# Designing a minibinder against the copper chaperone PCu(A)C

The target is the copper chaperone PCu(A)C from Alcaligenaceae.

Target sequence: MKLIRTFLTSALLLGLGAQQAWSADFTLGPIEMNDPWIRASVPGQTNGAGYIQFKSTGAAADKLISAQSEAATTVELHTVITENGVAKMQQVPEIIIPSNGSVNLAPGGYHIMFLKLTAPFKQDSTIPVVLKFEKAGEIRVNFTVKPSTYNPGKSGNNADSHMGHSGGMKH

Starting binder: EYLRLYANSKEAEKFKKFLKKKGIKFKIYFDESSGLYVAEIPKDFSDKKFEEIINFYWKNIAWVAARIEDFSEEQLRRLFLI

Folding the sequences together gives this model.
């Protein structure tokens, strides 16, 4: 008895635009969204976290006020606050997107928290997430599942200090 | 040597019952500086046991709070703290 499971991957790439080098990955009104990613699940892990870069050309600030996905029972907006050597994860009601500015959801800070996953996040898959902004509206964004150890912008880090290698420490 | 995880009083009671059921050594006490209960758990467990502790903690504690210096970078990633 052969069980053949065909993955019917519907790549819903709506609005494939012209081949322009500097286009944002996703756009909603004045809000540009780049590099949406999630770390793959390790065995036994039942929650997940998503990250994304926001930039706005809008004259007024906006707010990310919710996220939704069929990939998890509950999706929340969170941050990490570190005080006196204790890191505390906290739910936030919104993430401000500054007028003519940017905000990044990144490890150790703001993130989208997926609680009670319906299935583990598999590396190289995509996870659809609906993002809702107070002013700009809603958009479906595809998050790319990266390796479980993925850490963007941390190439060649050999120092013990996570404050970076500041130019002041080099002679 | 210990790792330290934080919870409110009701959640700390759930964590205590879990740790006892799994035969994991621990101390739980109120930490005045954080206003929370802290569980001190000896670091003499396997990686698999760590995952069991963390999965229970995540399922039953409303938020994650941890003493950073007690954990490896890999463990902090599994807590979604980095």
């Amino acid at each position: 008895m052969k069980l053949i499971r065909t993955f019917l991957t519907s790549a819903l790439l709506l609005g494939l635009g012209a081949q322009q080098a500097w286009s944002a990955d996703f756009t909603l009104g004045p809000i540009e969204m780049n590099d949406p990613w999630i770390r793959a699940s390790v065995p036994g892990q039942t929650n997940g976290a998503g990250y994304i870069q926001f930039k706005s050309t809008g004259a007024a600030a906006d707010k990310l006020i919710s996220a939704q996905s069929e990939a998890a029972t509950t999706v929340e907006l969170h941050t990490v606050i570190t005080e006196n050597g204790v890191a505390k994860m906290q739910q936030v009601p919104e993430i401000i997107i500054p007028s003519n500015g940017s905000v990044n959801l990144a490890p150790g800070g703001y993130h989208i928290m997926f609680l009670k996953l319906t299935a583990p996040f598999k590396q190289d898959s995509t996870i659809p997430v609906v993002l809702k902004f107070e002013k700009a509206g809603e958009i479906r964004v595809n998050f790319t599942v990266k390796p479980s150890t993925y850490n963007p912008g941390k190439s060649g880090n050999n120092a013990d200090s996570h404050m970076g290698h500041s130019g002041g420490m080099k002679h | 040597e210990y790792l330290r995880l934080y919870a409110n009083s009701k959640e700390a009671e759930k964590f205590k019952k879990f740790l006892k059921k799994k035969g994991i050594k621990f101390k739980i006490y109120f930490d005045e500086s954080s206003g929370l209960y802290v569980a001190e758990i000896p670091k003499d467990f396997s990686d698999k046991k760590f995952e069991e502790i963390i999965n229970f903690y995540w399922k039953n504690i409303a938020w994650v709070a941890a003493r950073i210096e007690d954990f490896s970078e890999e463990q902090l990633r599994r807590l979604f703290l980095i």

All structures and outcomes here are computed predictions, not laboratory measurements.

## The binder's second helix and C-terminal tail

Q: What do the binder mutations W58L, I68F and I82Q do together?

A: They are predicted to be very harmful, leaving no reliable binding arrangement. In the starting design, the binder's Trp58 rests on the target's Asn47, Met89, Met113 and Leu115, and its Ile68 lies against the target's Thr82, Gly85 and Ala87. Reshaping both hydrophobic contacts may be too disruptive.

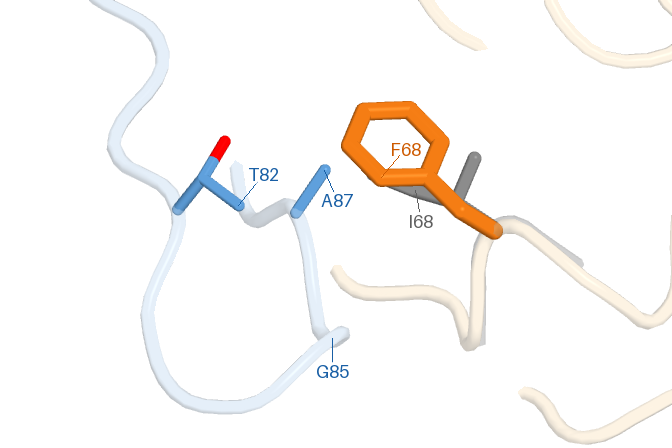
I68F near target Thr82, Gly85 and Ala87, with the old side chain gray, the new one orange and target residues blue. In every panel, a dashed line is a polar contact in that particular model; only those that persist from model to model count as bonds in the text.

Q: And if W58L is paired with K59E?

A: The modelled interaction gets much weaker. The binder shifts, its smaller Leu58 finds no lasting contact, and its Glu59 meets target Gly44. The salt bridge from binder Glu73 to target Lys154 disappears. In this setting, the large indole may help hold the binder in place.

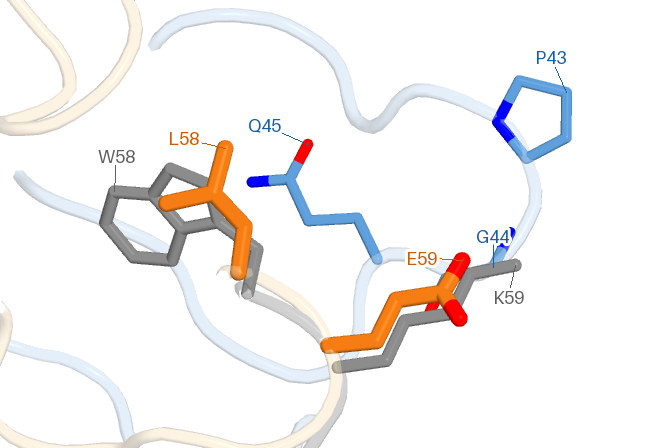
W58L and K59E near target Pro43, Gly44 and Gln45, with the old binder laid onto the new pose.

Q: How does a candidate with E73R, R77F and L81Y fare?

A: It is predicted to be very harmful. The binder's Leu81 leaves a hydrophobic patch of target Val80, Ala87 and Met89; as tyrosine, it reaches target Gln45 and Ala49 in a shifted pose. Binder Phe77 removes a like-charge pairing with target Arg39, but Arg73 gives up the salt bridge. New hydrogen bonds from the tyrosine apparently cannot compensate.

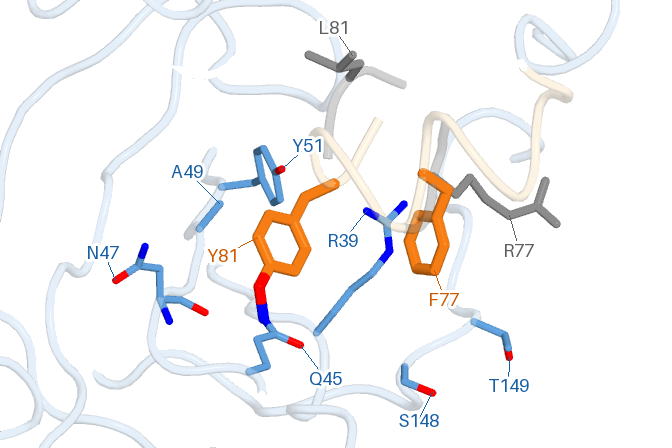
L81Y and R77F near target Arg39, Gln45, Ala49 and Tyr51, with the old binder laid onto the new pose.

## The paired strands and their surroundings

Q: What follows from Y6W, V64E and I68N?

A: The modelled interaction weakens sharply, and the binder's placement becomes uncertain. Its Val64 and Ile68 normally form backbone hydrogen bonds with target Met89 and Gly85, pairing the chains like strands of a sheet. Glutamate and asparagine favor strands less than these branched residues, which may loosen the pairing.

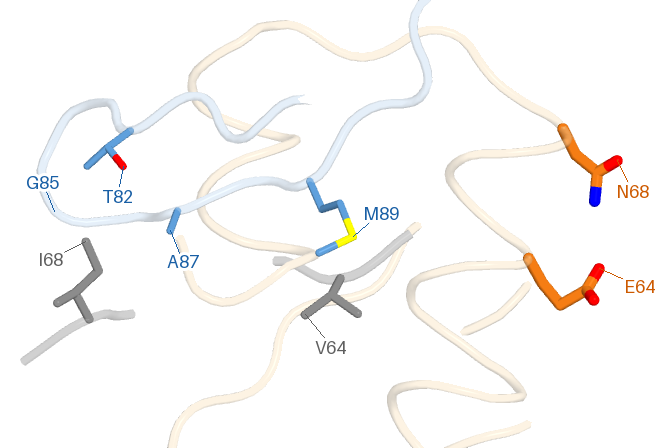
I68N and V64E near target Thr82, Gly85, Ala87 and Met89, laid onto the earlier pose.

Q: What about Y6K, N55S, A65S and L79F?

A: This set is predicted to be highly harmful, with no dependable pose. In the starting binder, Tyr6 and Ala65 touch target Val86 and Lys88, and Asn55 hydrogen-bonds to the backbone of target Gly44. Serine may be too short for that bond, though any of the mutations could be responsible.

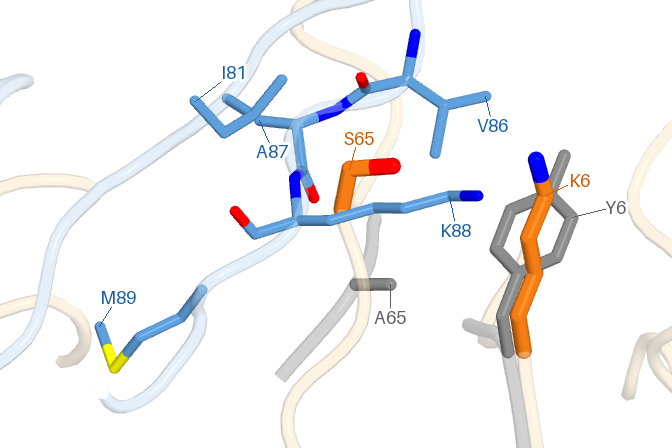
A65S and Y6K near target Val86, Ala87 and Lys88, laid onto the earlier pose.

Q: What happens with K59Y, R67K and E73R?

A: The modelled interaction becomes far weaker, and no clear complex emerges. The binder's Arg67 had hydrogen-bonded to the backbone of target Asn84, which lysine may not reproduce. E73R also puts a positive charge where target Lys154 had a negative partner.

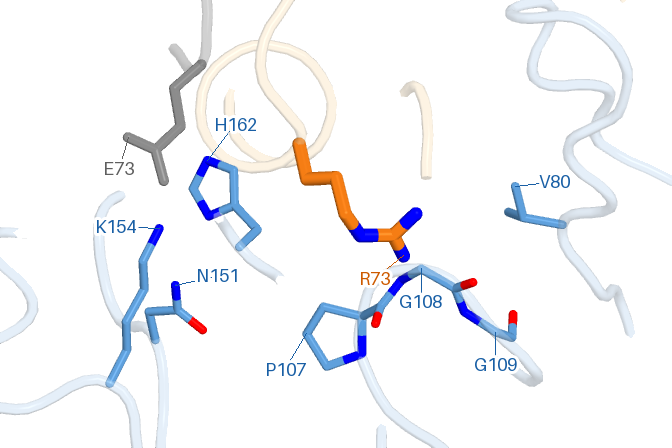
E73R near target Asn151, Lys154 and His162, laid onto the earlier pose.

## Around the target's methionines

Q: How does the binder respond to W58H and L81Q?

A: The pair is predicted to be very harmful. Binder His58 keeps no stable contact, and Gln81 abandons the hydrophobic patch for target Gln45 and Asn47 as the pose moves. Both original residues touched target Met89, whose nonpolar side chain probably suits polar replacements poorly.

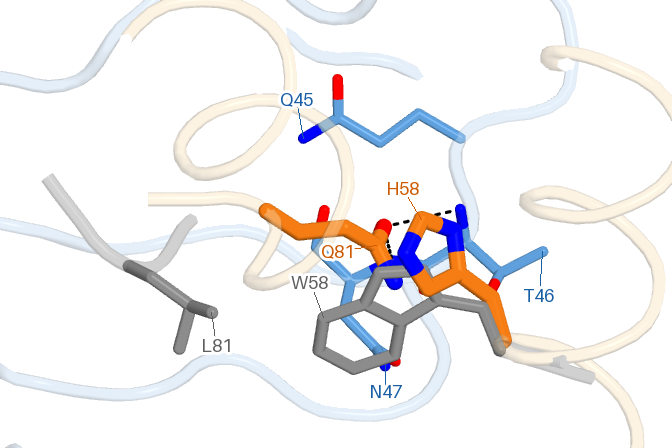
L81Q and W58H near target Gln45, Thr46 and Asn47, with the old binder laid onto the new pose.

Q: What comes of W63R, A66P, E73M and R77M?

A: A much weaker modelled interaction results, without a trustworthy pose. The binder's Trp63 had covered target Met89, and its Ala66 had paired with the backbone of target Ala87. Proline has no backbone NH to donate, making it a plausible culprit, though it is not tested alone.

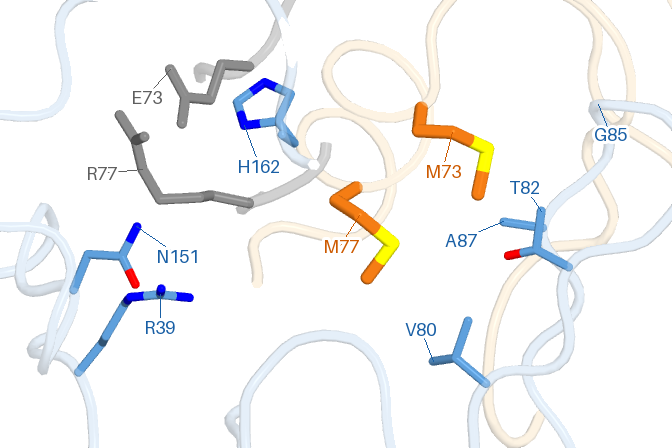
R77M and E73M near target Arg39, Val80 and Asn151, laid onto the earlier pose.

Q: Where do I68H, E73Y and I82E lead?

A: They are predicted to be strongly harmful, and the binder's position is unresolved. The mutations replace its hydrophobic Ile68 and remove the charge that paired with target Lys154. Binder Ile82 bonded to target Arg39 through its backbone, so an acidic side chain there need not help.

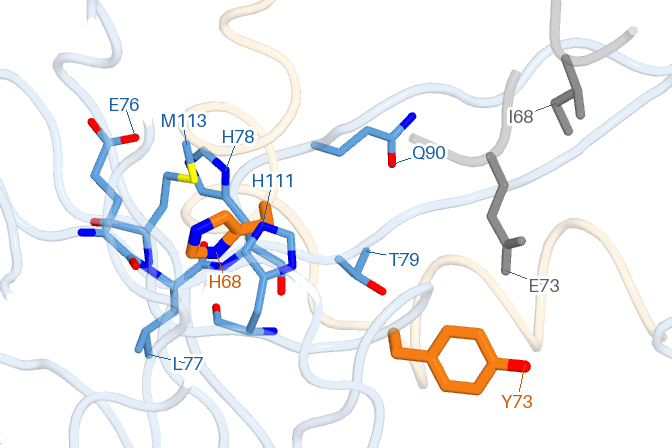
E73Y and I68H near target Glu76, His78 and His111, laid onto the earlier pose.

## The target's loop around Thr46 and the nearby strands

Q: What is the effect of K59E, A66V and F80S?

A: The modelled interaction gets stronger. Binder Lys59 only grazed target Thr46; Glu59 hydrogen-bonds to it and lies against target Lys116, a suitable neighbor for a negative charge. Binder Val66, a good strand former, keeps the backbone pairing with target Ala87. Binder Ser80 trades the phenyl ring's broad packing for hydrogen bonds to target Tyr51 and Gly108. No mutation earns sole credit, and all three carry forward in the best design so far.

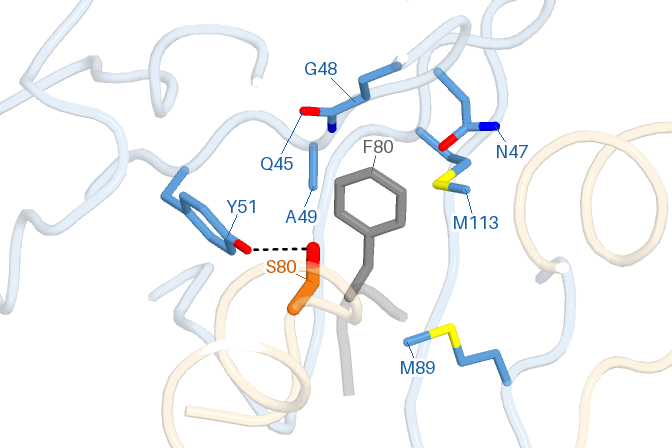
F80S near target Gln45, Asn47, Tyr51 and Met113.

Q: From this new design, what do Y6F, E59K, R78A and I82L do?

A: They are predicted to be very harmful. Binder Lys59 loses the glutamate's contacts, perhaps repelled by target Lys116, and Ala78 cannot make the arginine's hydrogen bond to target Asn47. Binder Phe6 and Leu82 keep their predecessors' contacts, so positions 59 and 78 are the likelier causes.

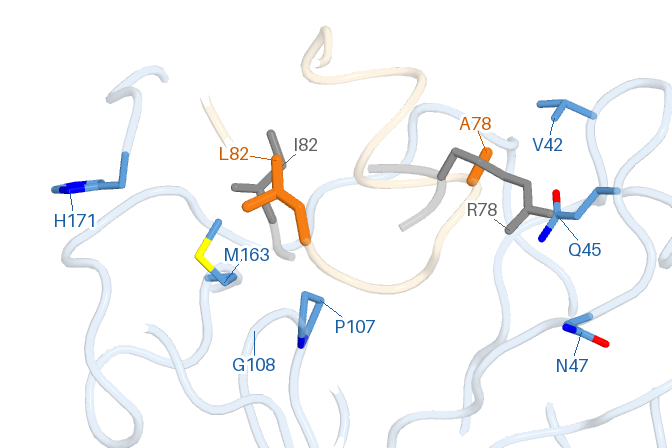
I82L and R78A near target Val42, Gln45, Asn47 and Pro107.

Q: How do E51D, W58L, W63T and V64I turn out?

A: They are predicted to be helpful, and this candidate becomes the best design so far. Binder Leu58 still touches target Asn47 and Met113, while Ile64 keeps both backbone pairing and packing with target Met89. Binder Asp51 meets target Gly44, and Thr63 loses most of the tryptophan's contact. These contacts do not clearly explain the gain. W58L appeared in two unfavorable candidates earlier, so its effect probably depends on the surrounding residues.

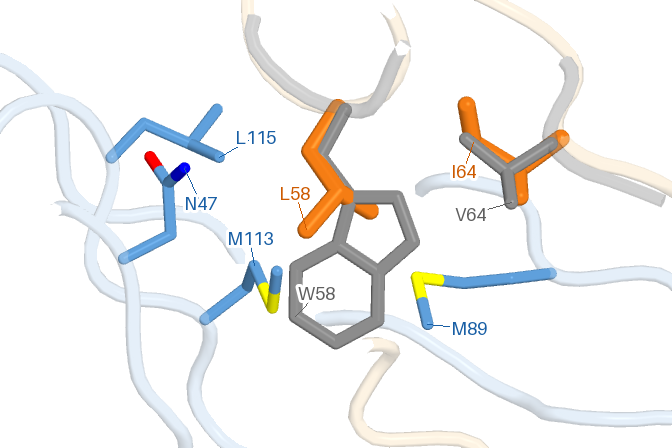
W58L and V64I near target Asn47, Met89, Met113 and Leu115.

## The polar rim and the tail

Q: What do D51Q and T63E bring?

A: The modelled interaction strengthens, and both are kept in the best design so far. Binder Gln51 touches target Gln45 as well as Gly44. Binder Glu63 reaches target Gln90, whereas threonine only brushed target Lys88 and Met89. Longer polar side chains seem to span these gaps better.

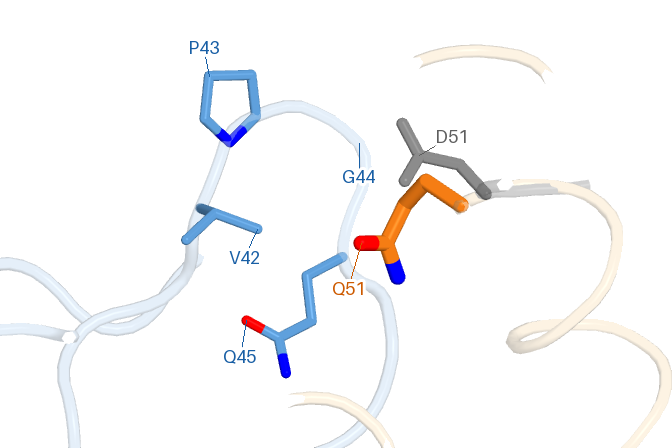
D51Q near target Val42, Pro43, Gly44 and Gln45.

Q: What if the binder takes I61K, E63T and R78M?

A: The combination is predicted to be harmful. Binder Thr63 loses the contact with target Gln90. Binder Met78 still touches target Val42, but the backbone hydrogen bond to target Gln45 is gone. Position 61 makes no consistent contact either way, so those two losses may explain the decline.

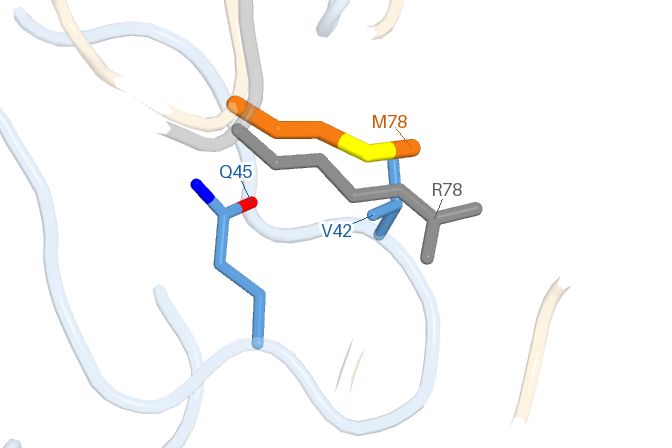
R78M near target Val42 and Gln45.

Q: And with L58Q, I64R, E74F and L81F?

A: The modelled interaction gets far weaker, with no settled arrangement. Polar residues replace the binder's Leu58 and Ile64, which sat against target Met113 and Met89. Binder Phe81 may also be too bulky for the patch that leucine occupied.

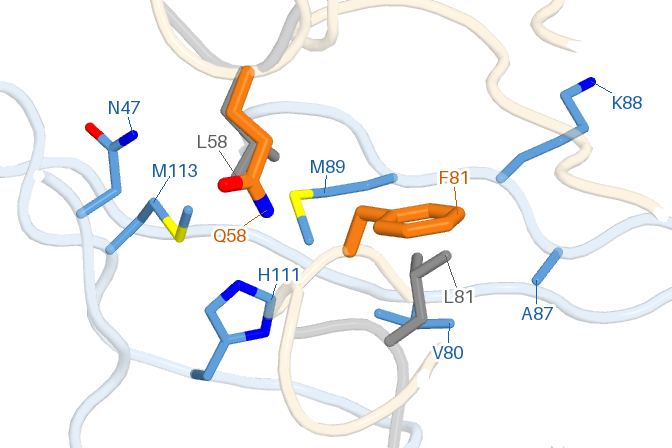
L81F and L58Q near target Val80, Ala87, Met89 and Met113, laid onto the earlier pose.

Q: What results from Y6W, N55H, R77F and I82V?

A: The set is predicted to be severely harmful, yielding no credible pose. The binder's Asn55 had been hydrogen-bonding to target Gly44 and Thr46, a network histidine may not fit. Removing binder Arg77 from beside the like-charged target Arg39 does not rescue this candidate.

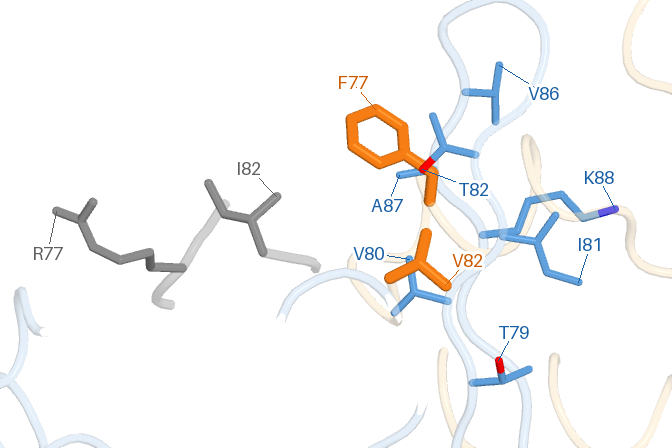
R77F and I82V near target Val80, Thr82 and Ala87, laid onto the earlier pose.

Q: How does I61K fare alongside L81I?

A: The modelled interaction weakens. Binder Lys61 now forms a salt bridge with target Glu76 and a hydrogen bond to target Gln91. However, binder Ile81 keeps target Ala87 while losing Val80 and Met89, and binder Asn55 loses its bonds to the target backbone. Those losses appear to outweigh the new polar contacts.

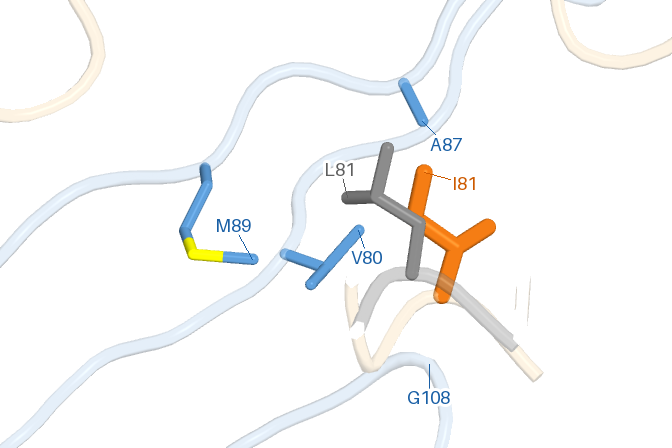
L81I near target Val80, Ala87, Met89 and Gly108.

## What the target wants from a binder

The best design overall is the candidate that adds D51Q and T63E, and its predicted interaction is far stronger than the starting binder's. It carries E51Q, W58L, K59E, W63E, V64I, A66V and F80S.

Final binder: EYLRLYANSKEAEKFKKFLKKKGIKFKIYFDESSGLYVAEIPKDFSDKKFQEIINFYLENIAEIAVRIEDFSEEQLRRLSLI

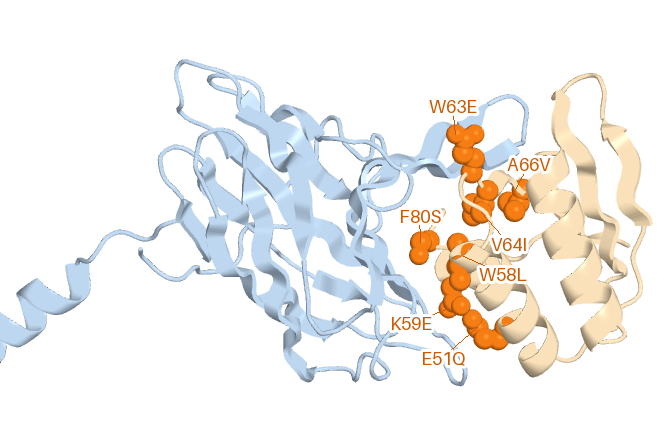
The final complex, with the target pale blue, the binder pale orange and side chains that differ from the start as orange spheres.

The predictions favor backbone pairing with target Gly85, Ala87 and Met89, supplied by branched hydrophobic residues at binder positions 68, 66 and 64. They also favor leucine at binder position 81, against target Val80, Ala87 and Met89, and a hydrophobic residue at 58, against target Met113. A small serine suffices at binder position 80.

Around this core, they favor polar side chains on the binder: Gln51, Asn55 and Glu59 along the target's Gly44 to Asn47, Glu63 beside target Gln90, Arg67 reaching target Asn84, and Arg78 by target Val42 and Gln45.

They disfavor proline or charges in the binder's paired strand segment at 64 and 66, a positive charge at 59, and replacing its Asn55, Ile68 or Leu81. Since mutations always come in groups, each of these preferences remains an inference.